Student: The target is the prophage CP4-57 regulatory protein from Frankiaceae, possibly one domain of it: MASDSSPGPQWARAEDLVSFGDVRATLGLSRQRANVIVSRRDFPAPWLTTSDGQTRLWRRAEVEVWLDEHRPGWRLP

The starting nanobody is: DVQLVESGGGLVQPGGSLRLSCAASESIAGIILMAWYRQGPGEQRELVAVIASDGATNYADSVKGRFTISRDNAKNMVYLLMSNLRPEDTAVYYCNRAFDGPWGQGTQVTVSS

Computed backbone of the complex, before any changes:
């Protein structure tokens, strides 16, 4: 039987940080279009970026604040 | 699936230091992100530090300046050097791929005067 509701892999991924792939999936946009969004000056700065720019992580809370302000309805299916 | 075994925990006085080790059963060279997490008594598991394959790092605000994450891809090891430990650092510490993987047993760190 899988563990109960205690913290695990889903908690660690869902609560703290989001990847570019997570942001893209949330927006339902192509890679190019999502990249334009995350490159805006008013979009939160990444919490961690690899030197080649290929892996970027943001704090979930900061991204969600930005989405609430700029993409009303983003939480709806 | 990669098996990860944490070790190096123990009882230490405030202000002390410990180095945690994470031994992987398979190569970690291709794993972009490795991380340490911790879970204190009655608390949710929280991210402590992340290290990317190219050496980029970042830390939870509560440990910045005191903890250092490193990785040795040749030895399939990830480390967490903890300095200036405080009672609030008491927790079970876990190593994992960021955003993925089953959790191991962890290693207990207890900071008590």
């Amino acid at each position: 039987m899988a563990s109960d509701s205690s913290p695990g892999p889903q908690w660690a991924r869902a609560e703290d940080l989001v990847s570019f792939g997570d942001v893209r999936a949330t927006l339902g946009l192509s890679r190019q279009r999502a990249n334009v969004i995350v490159s805006r000056r008013d979009f939160p700065a990444p919490w961690l970026t690899t030197s080649d720019g290929q892996t970027r992580l943001w704090r979930r809370a900061e991204v969600e604040v930005w989405l609430d302000e700029h993409r009303p309805g983003w939480r709806l299916p | 699936d990669v098996q990860l075994v944490e070790s190096g925990g123990g009882l230490v006085q405030p202000g002390g230091s410990l180095r945690l080790s994470c031994a992987a059963s398979e190569s970690i060279a291709g794993i972009i992100l490795m991380a340490w997490y911790r879970q204190g008594p009655g608390e949710q598991r929280e991210l402590v530090a992340v290290i990317a394959s190219d050496g980029a790092t970042n830390y939870a605000d509560s440990v910045k300046g005191r903890f250092t994450i490193s990785r040795d891809n040749a030895k399939n090891m990830v480390y967490l050097l903890m300095s200036n430990l405080r009672p609030e650092d008491t927790a079970v510490y876990y190593c994992n791929r960021a955003f993925d993987g089953p959790w191991g047993q962890g290693t207990q760190v207890t900071v008590s005067s």

Tutor: All structures here are modeled, so every effect on binding is a prediction, not a measurement.

Student: Numbering along each chain sequentially, the first step is Ala56→Lys + Phe99→Ile in the binder. What happens?

Tutor: Ala56 in CDR2 grazes target Leu48, Thr49 and Thr50, while Phe99 in CDR3 rests on target Leu17 and Leu57. Predicted binding is reduced, with no reliable placement. Lysine may crowd its site, or isoleucine may cover the leucines less well.

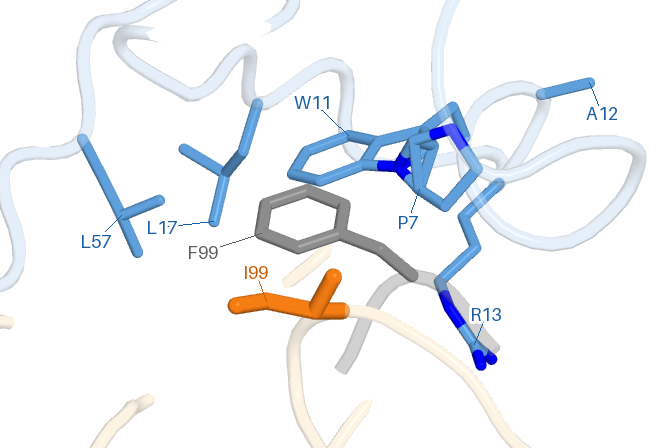
Phe99→Ile near target Leu17 and Leu57, with the old side chain gray, the new one orange and target residues blue. Dashes in these pictures mark polar contacts in a single prediction; the text counts only contacts that most of the models share.

Student: What about Leu33→Pro + Tyr59→Ser?

Tutor: Leu33 in CDR1 lies against target Thr55 and Leu57; Tyr59 brushes target Trp47. The variant ranks far lower and finds no convincing position. Proline could distort the backbone, though losing the tyrosine may also matter.

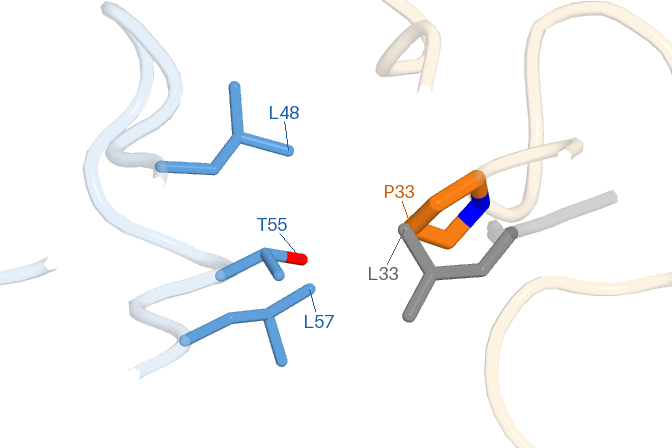
Leu33→Pro near target Thr55 and Leu57.

Student: And Gly101→Glu, at a CDR3 position with no lasting target contact?

Tutor: Predicted binding is essentially unchanged. The binder shifts, and Glu101 meets target Gly8 and hydrogen-bonds to target Trp11, without evident benefit.

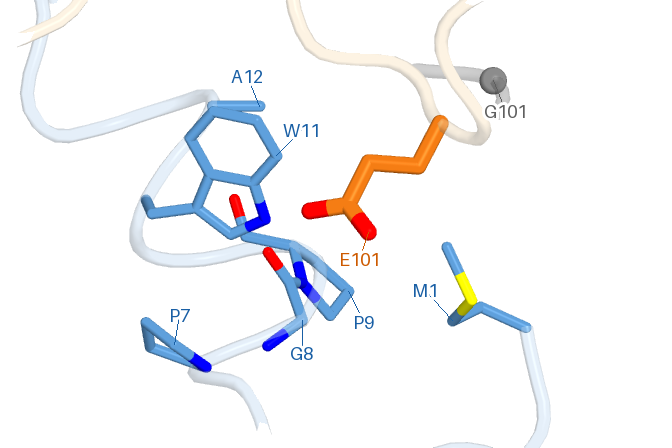
Gly101→Glu near target Gly8 and Trp11, with the old binder overlaid on the new pose.

Student: Ala52 in CDR2 skims target Leu48 and Thr50. How does Ala52→Trp fare?

Tutor: It ranks far lower, with no dependable arrangement of the complex. There is probably too little room for the large indole ring.

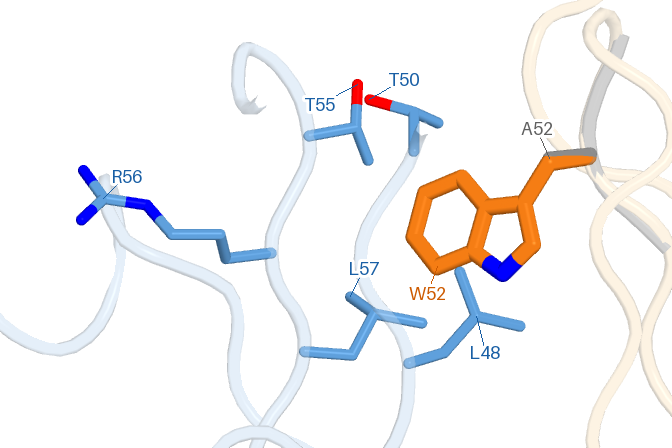
Ala52→Trp near target Leu48 and Thr50, overlaid on the earlier pose.

Student: Next is Thr57→Ser, where the binder's threonine only grazes target Leu48.

Tutor: Predicted binding is improved, and this becomes the template. Serine makes the same faint contact, so the contacts don't explain the gain.

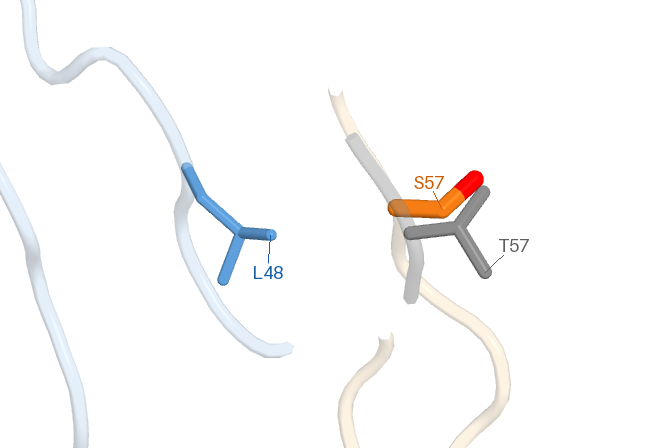
Thr57→Ser beside target Leu48.

Student: What does Ala98→Phe + Gly101→Glu do? Neither CDR3 residue holds a steady contact beforehand.

Tutor: The pair ranks higher, and both mutations enter the template. The binder repositions, with Phe98 covering target Leu17 and Leu57 while its neighbor Phe99 gives up Leu17. Glu101 makes no lasting contact and was neutral on the starting design, so the new hydrophobic packing is the likelier cause, though Phe98 is not tested alone.

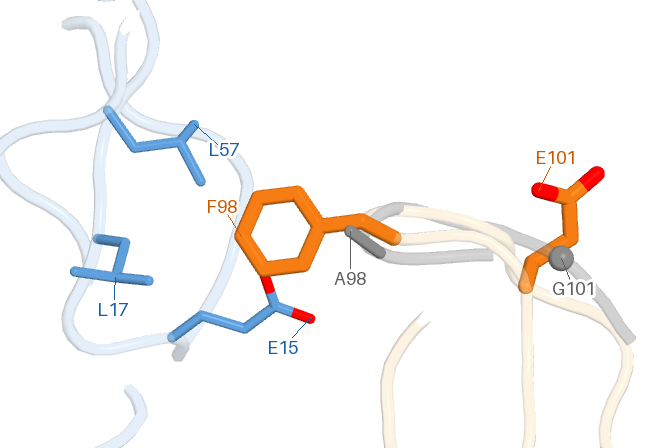
Ala98→Phe + Gly101→Glu near target Leu17 and Leu57, with the old binder overlaid on the new pose.

Student: Then comes Ser57→Lys + Phe98→Leu, replacing the serine by target Leu48 and the ring on target Leu17 and Leu57.

Tutor: Predicted binding is improved, so the template now carries Lys57, Leu98 and Glu101. Lys57 still just brushes target Leu48, and Leu98 keeps target Leu57. Binder Phe99 regains target Leu17, and binder Ala56 settles against target Leu48. The smaller leucine may let its neighbor fit better, but the credit cannot be divided.

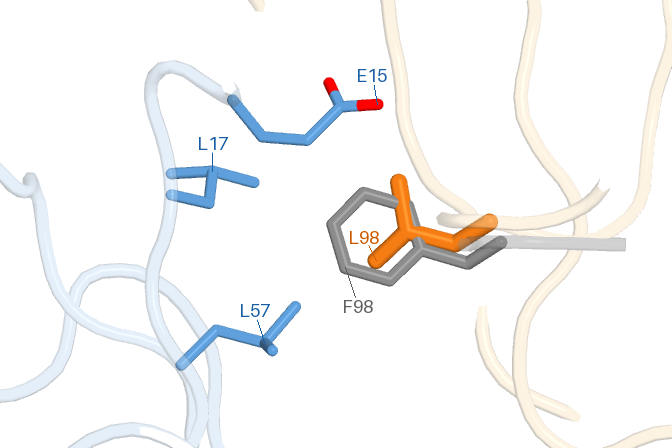
Phe98→Leu near target Leu17 and Leu57.

Student: How about Val50→Leu + Lys57→Asp?

Tutor: Val50 in CDR2 sits against target Trp47 and Leu48, with Lys57 at the edge of Leu48. This ranks far lower. Both positions keep their partners, but the binder moves. Its Leu47 gains target Trp47, while its Ile32, Ala56 and Phe99 lose target Thr55, Leu48 and Leu57, respectively. Extra bulk may displace it, or the charge reversal may be unfavorable.

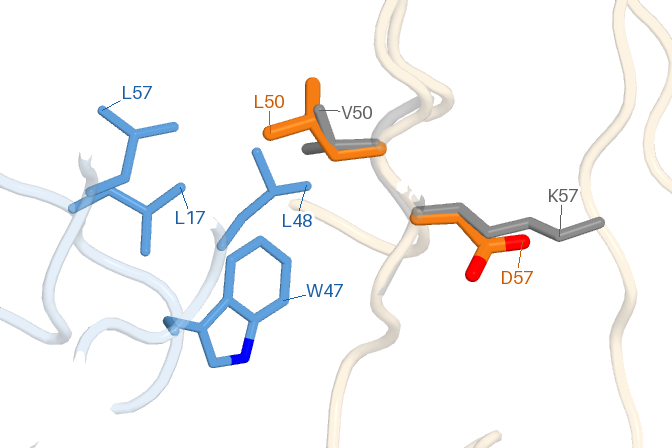
Val50→Leu + Lys57→Asp near target Trp47 and Leu48, with the old binder overlaid on the new pose.

Student: And Lys57→Thr + Asn58→Gly?

Tutor: Beside the lightly touching Lys57, Asn58 leans on target Trp47 and hydrogen-bonds to its backbone. Predicted binding is sharply reduced. Thr57 still grazes target Leu48, but Gly58 only skims Trp47 and Leu48, and in the shifted complex binder Phe99 loses target Glu15. The missing hydrogen bond is a plausible cause, although threonine may contribute.

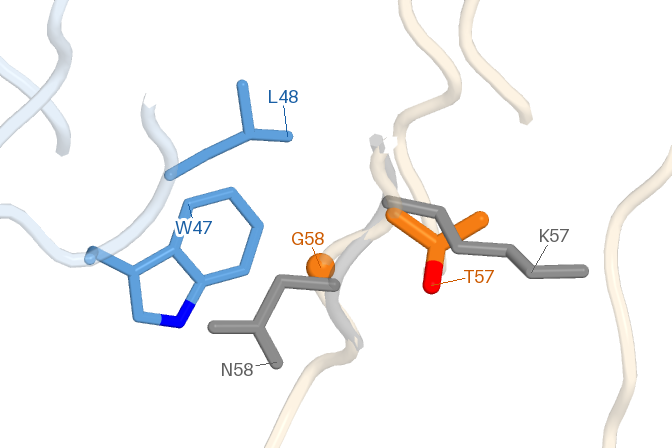
Lys57→Thr + Asn58→Gly near target Trp47 and Leu48, with the old binder overlaid on the new pose.

Student: What follows from Asp54→Leu + Ala56→Val?

Tutor: Asp54 in CDR2 contacts target Thr50 and hydrogen-bonds to both the backbone and side chain of target Ser51; Ala56 rests on target Leu48. The design ranks far lower. Val56 keeps Leu48, but Leu54 hardly reaches Ser51. The binder shifts, its Ile32 and Leu33 leaving target Thr55 and its Phe99 leaving target Arg13. Leucine's side chain cannot hydrogen-bond, which may release this loop.

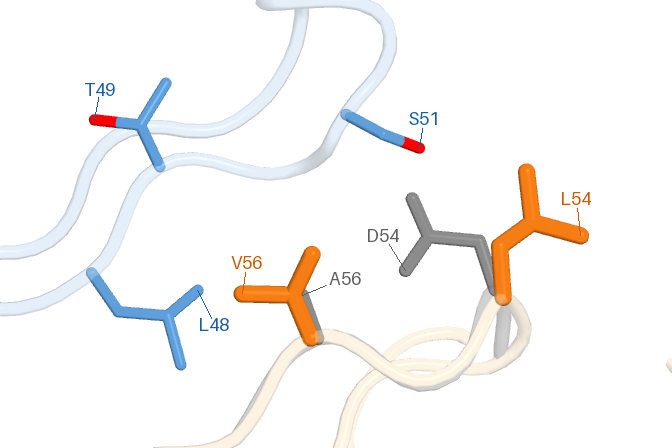
Asp54→Leu + Ala56→Val near target Leu48 and Ser51, with the old binder overlaid on the new pose.

Student: Does Val50→Ile alone change things against target Trp47 and Leu48?

Tutor: Yes, predicted binding is greatly reduced. Ile50 touches both, but binder Ala56 loses target Leu48 and binder Phe99 loses target Leu57. One extra carbon seems enough to hold the neighboring surfaces apart.

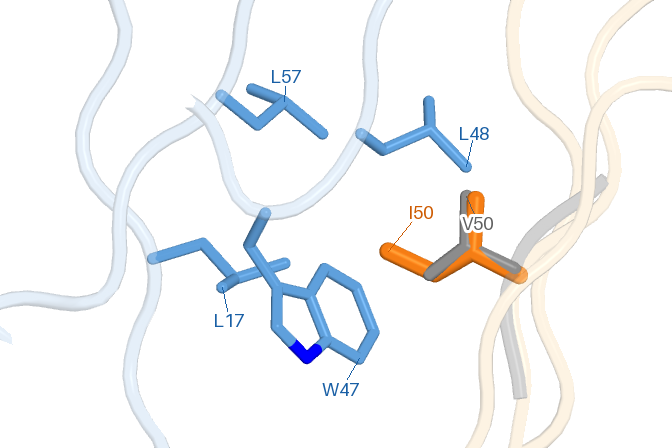
Val50→Ile near target Trp47 and Leu48.

Student: And Val50→Met, a more flexible side chain facing those same residues?

Tutor: It ranks far lower too, with no trustworthy placement. All three larger replacements fare badly, suggesting a space that just fits valine.

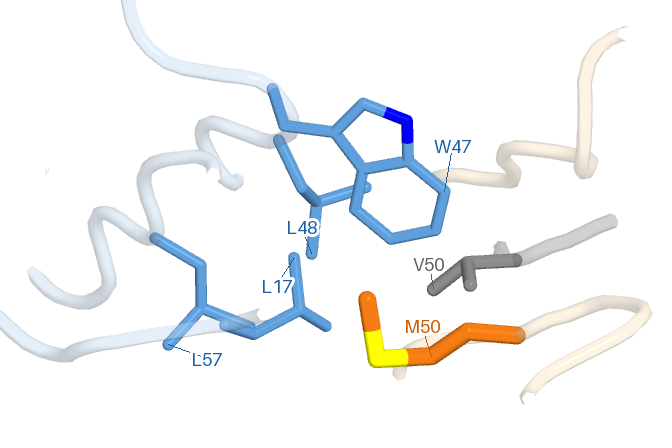
Val50→Met near target Trp47 and Leu48.

Student: Asp54→Glu + Asn58→Trp alters the residues bonded to target Ser51 and Trp47. What is the result?

Tutor: Predicted binding is strongly reduced, and the binder's position is unresolved. Glutamate keeps the charge but may overreach, while tryptophan is unlikely to reproduce asparagine's hydrogen bond. Either could be responsible.

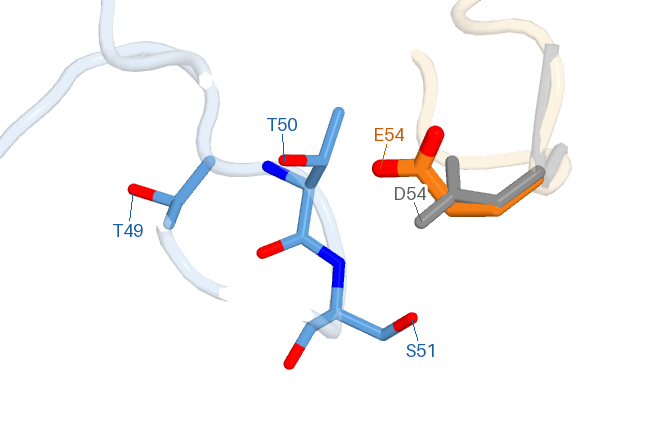
Asp54→Glu near target Thr50 and Ser51, overlaid on the earlier pose.

Student: What about Asn58→Leu by itself, opposite target Trp47?

Tutor: That ranks far lower, without a credible binding mode. Leucine is about asparagine's size but lacks its amide, so the bond to the target backbone probably matters more than hydrophobic contact with the ring.

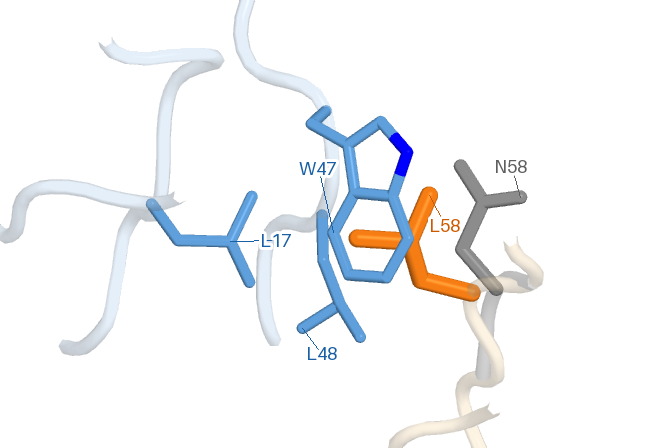
Asn58→Leu near target Trp47, overlaid on the earlier pose.

Student: Leu33 contacts target Thr55 and Leu57. How does Leu33→Met compare?

Tutor: Predicted binding is reduced. Met33 keeps both and also reaches target Leu48, but the binder moves, separating its Ile32 from target Thr55 and its Ala56 from Leu48. The longer side chain apparently gains a contact at its neighbors' expense.

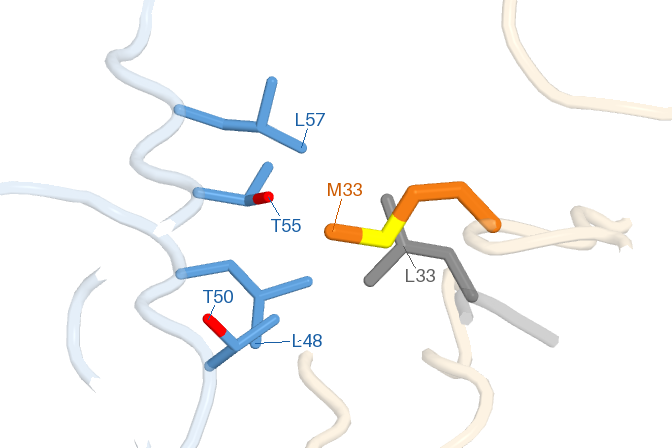
Leu33→Met near target Leu48, Thr55 and Leu57.

Student: And Leu33→Ile + Leu98→Pro, changing two residues that rest on target Leu57?

Tutor: The variant ranks far lower. Ile33 retains target Thr55 and Leu57, but Pro98 has no stable contact. Binder Ala56 loses target Leu48, and the salt bridge from binder Asp61 to target Arg59 disappears. New contacts, from binder Leu47 to target Asp16 and Trp47 and from binder Phe99 to target Val18, don't compensate. Proline may reshape CDR3, though isoleucine could share the blame.

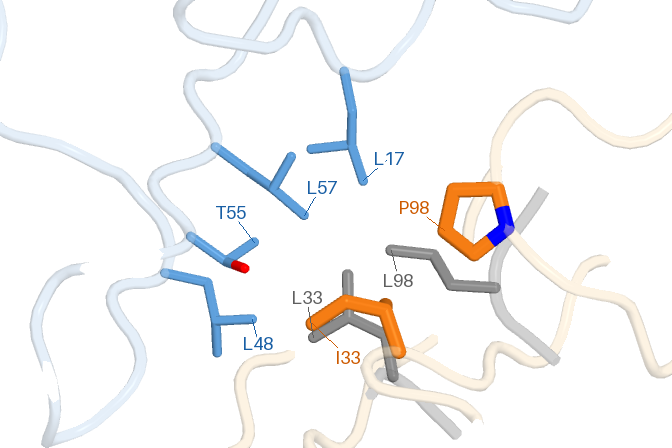
Leu33→Ile + Leu98→Pro near target Leu17, Thr55 and Leu57.

Student: What about Ala56→Ser + Asp100→Ser?

Tutor: Ala56 lies on target Leu48, and Asp100 in CDR3 has no consistent partner. Predicted binding is about the same, and the template stays. Ser56 brushes the target from Leu48 to Ser51, while Ser100 remains free. Both positions seem to tolerate a small polar residue.

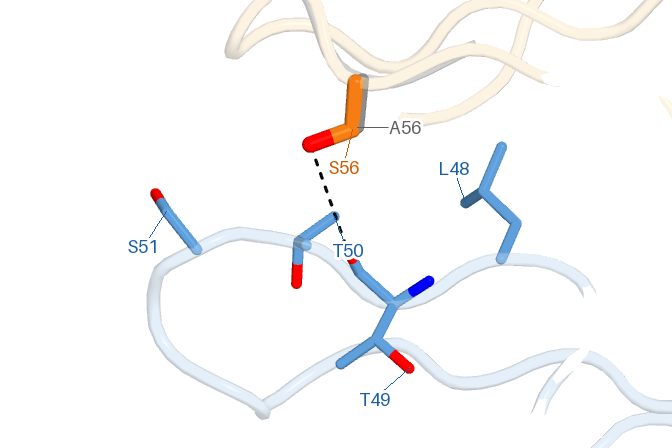
Ala56→Ser near target Leu48, Thr49, Thr50 and Ser51.

Student: And Asp54→Leu alone, replacing the aspartate that holds target Thr50 and Ser51?

Tutor: Predicted binding is sharply reduced. Leu54 rests against Ser51 without hydrogen bonds. Binder Ile32 and Leu33 lose target Thr55, and binder Ala56 loses target Leu48. This mutation is costly even without Val56, suggesting that the aspartate anchors the surrounding interface.

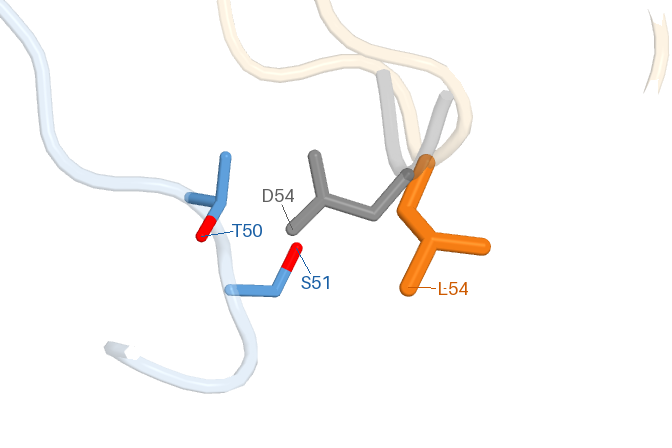
Asp54→Leu near target Thr50 and Ser51.

Student: Which design is best overall?

Tutor: The template carrying Thr57→Lys + Ala98→Leu + Gly101→Glu relative to the start. It ranks far higher than the starting design, with a moderately confident predicted interface: DVQLVESGGGLVQPGGSLRLSCAASESIAGIILMAWYRQGPGEQRELVAVIASDGAKNYADSVKGRFTISRDNAKNMVYLLMSNLRPEDTAVYYCNRLFDEPWGQGTQVTVSS

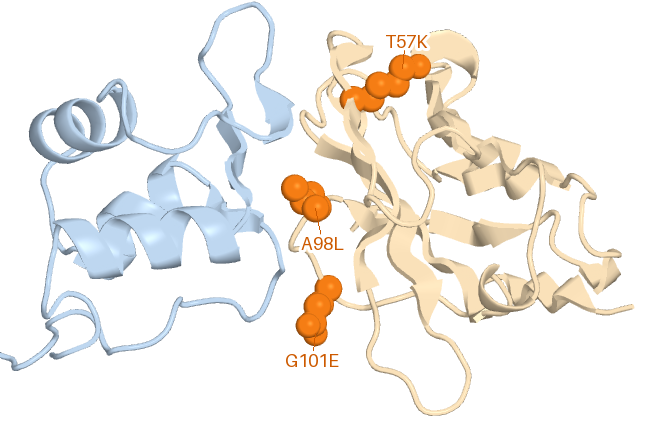
The final complex, with the target pale blue, the binder pale orange and side chains that differ from the start as orange spheres.

Student: So what does this target want from a binder?

Tutor: The predictions favor closely fitted hydrophobic packing held by short polar side chains. Binder Val50 suits target Trp47 and Leu48, while binder Leu33, Leu98 and Phe99 gather around target Leu57, with Phe99 also covering target Leu17. Binder Asp54 hydrogen-bonds to target Ser51, and binder Asn58 to the backbone of target Trp47. The salt bridge from binder Asp61 to target Arg59 is present but never tested directly.

Small residues look safest at binder positions 52 and 56, while 100 and 101 appear tolerant. Lysine at 57 belongs to the best design, though no contact explains why. The predictions argue against enlarging Val50, putting a large ring at 52, or giving up the hydrogen bonds at 54 and 58, and, less certainly, against proline at 33 or 98. An added contact is worth little if it unseats the contacts around it.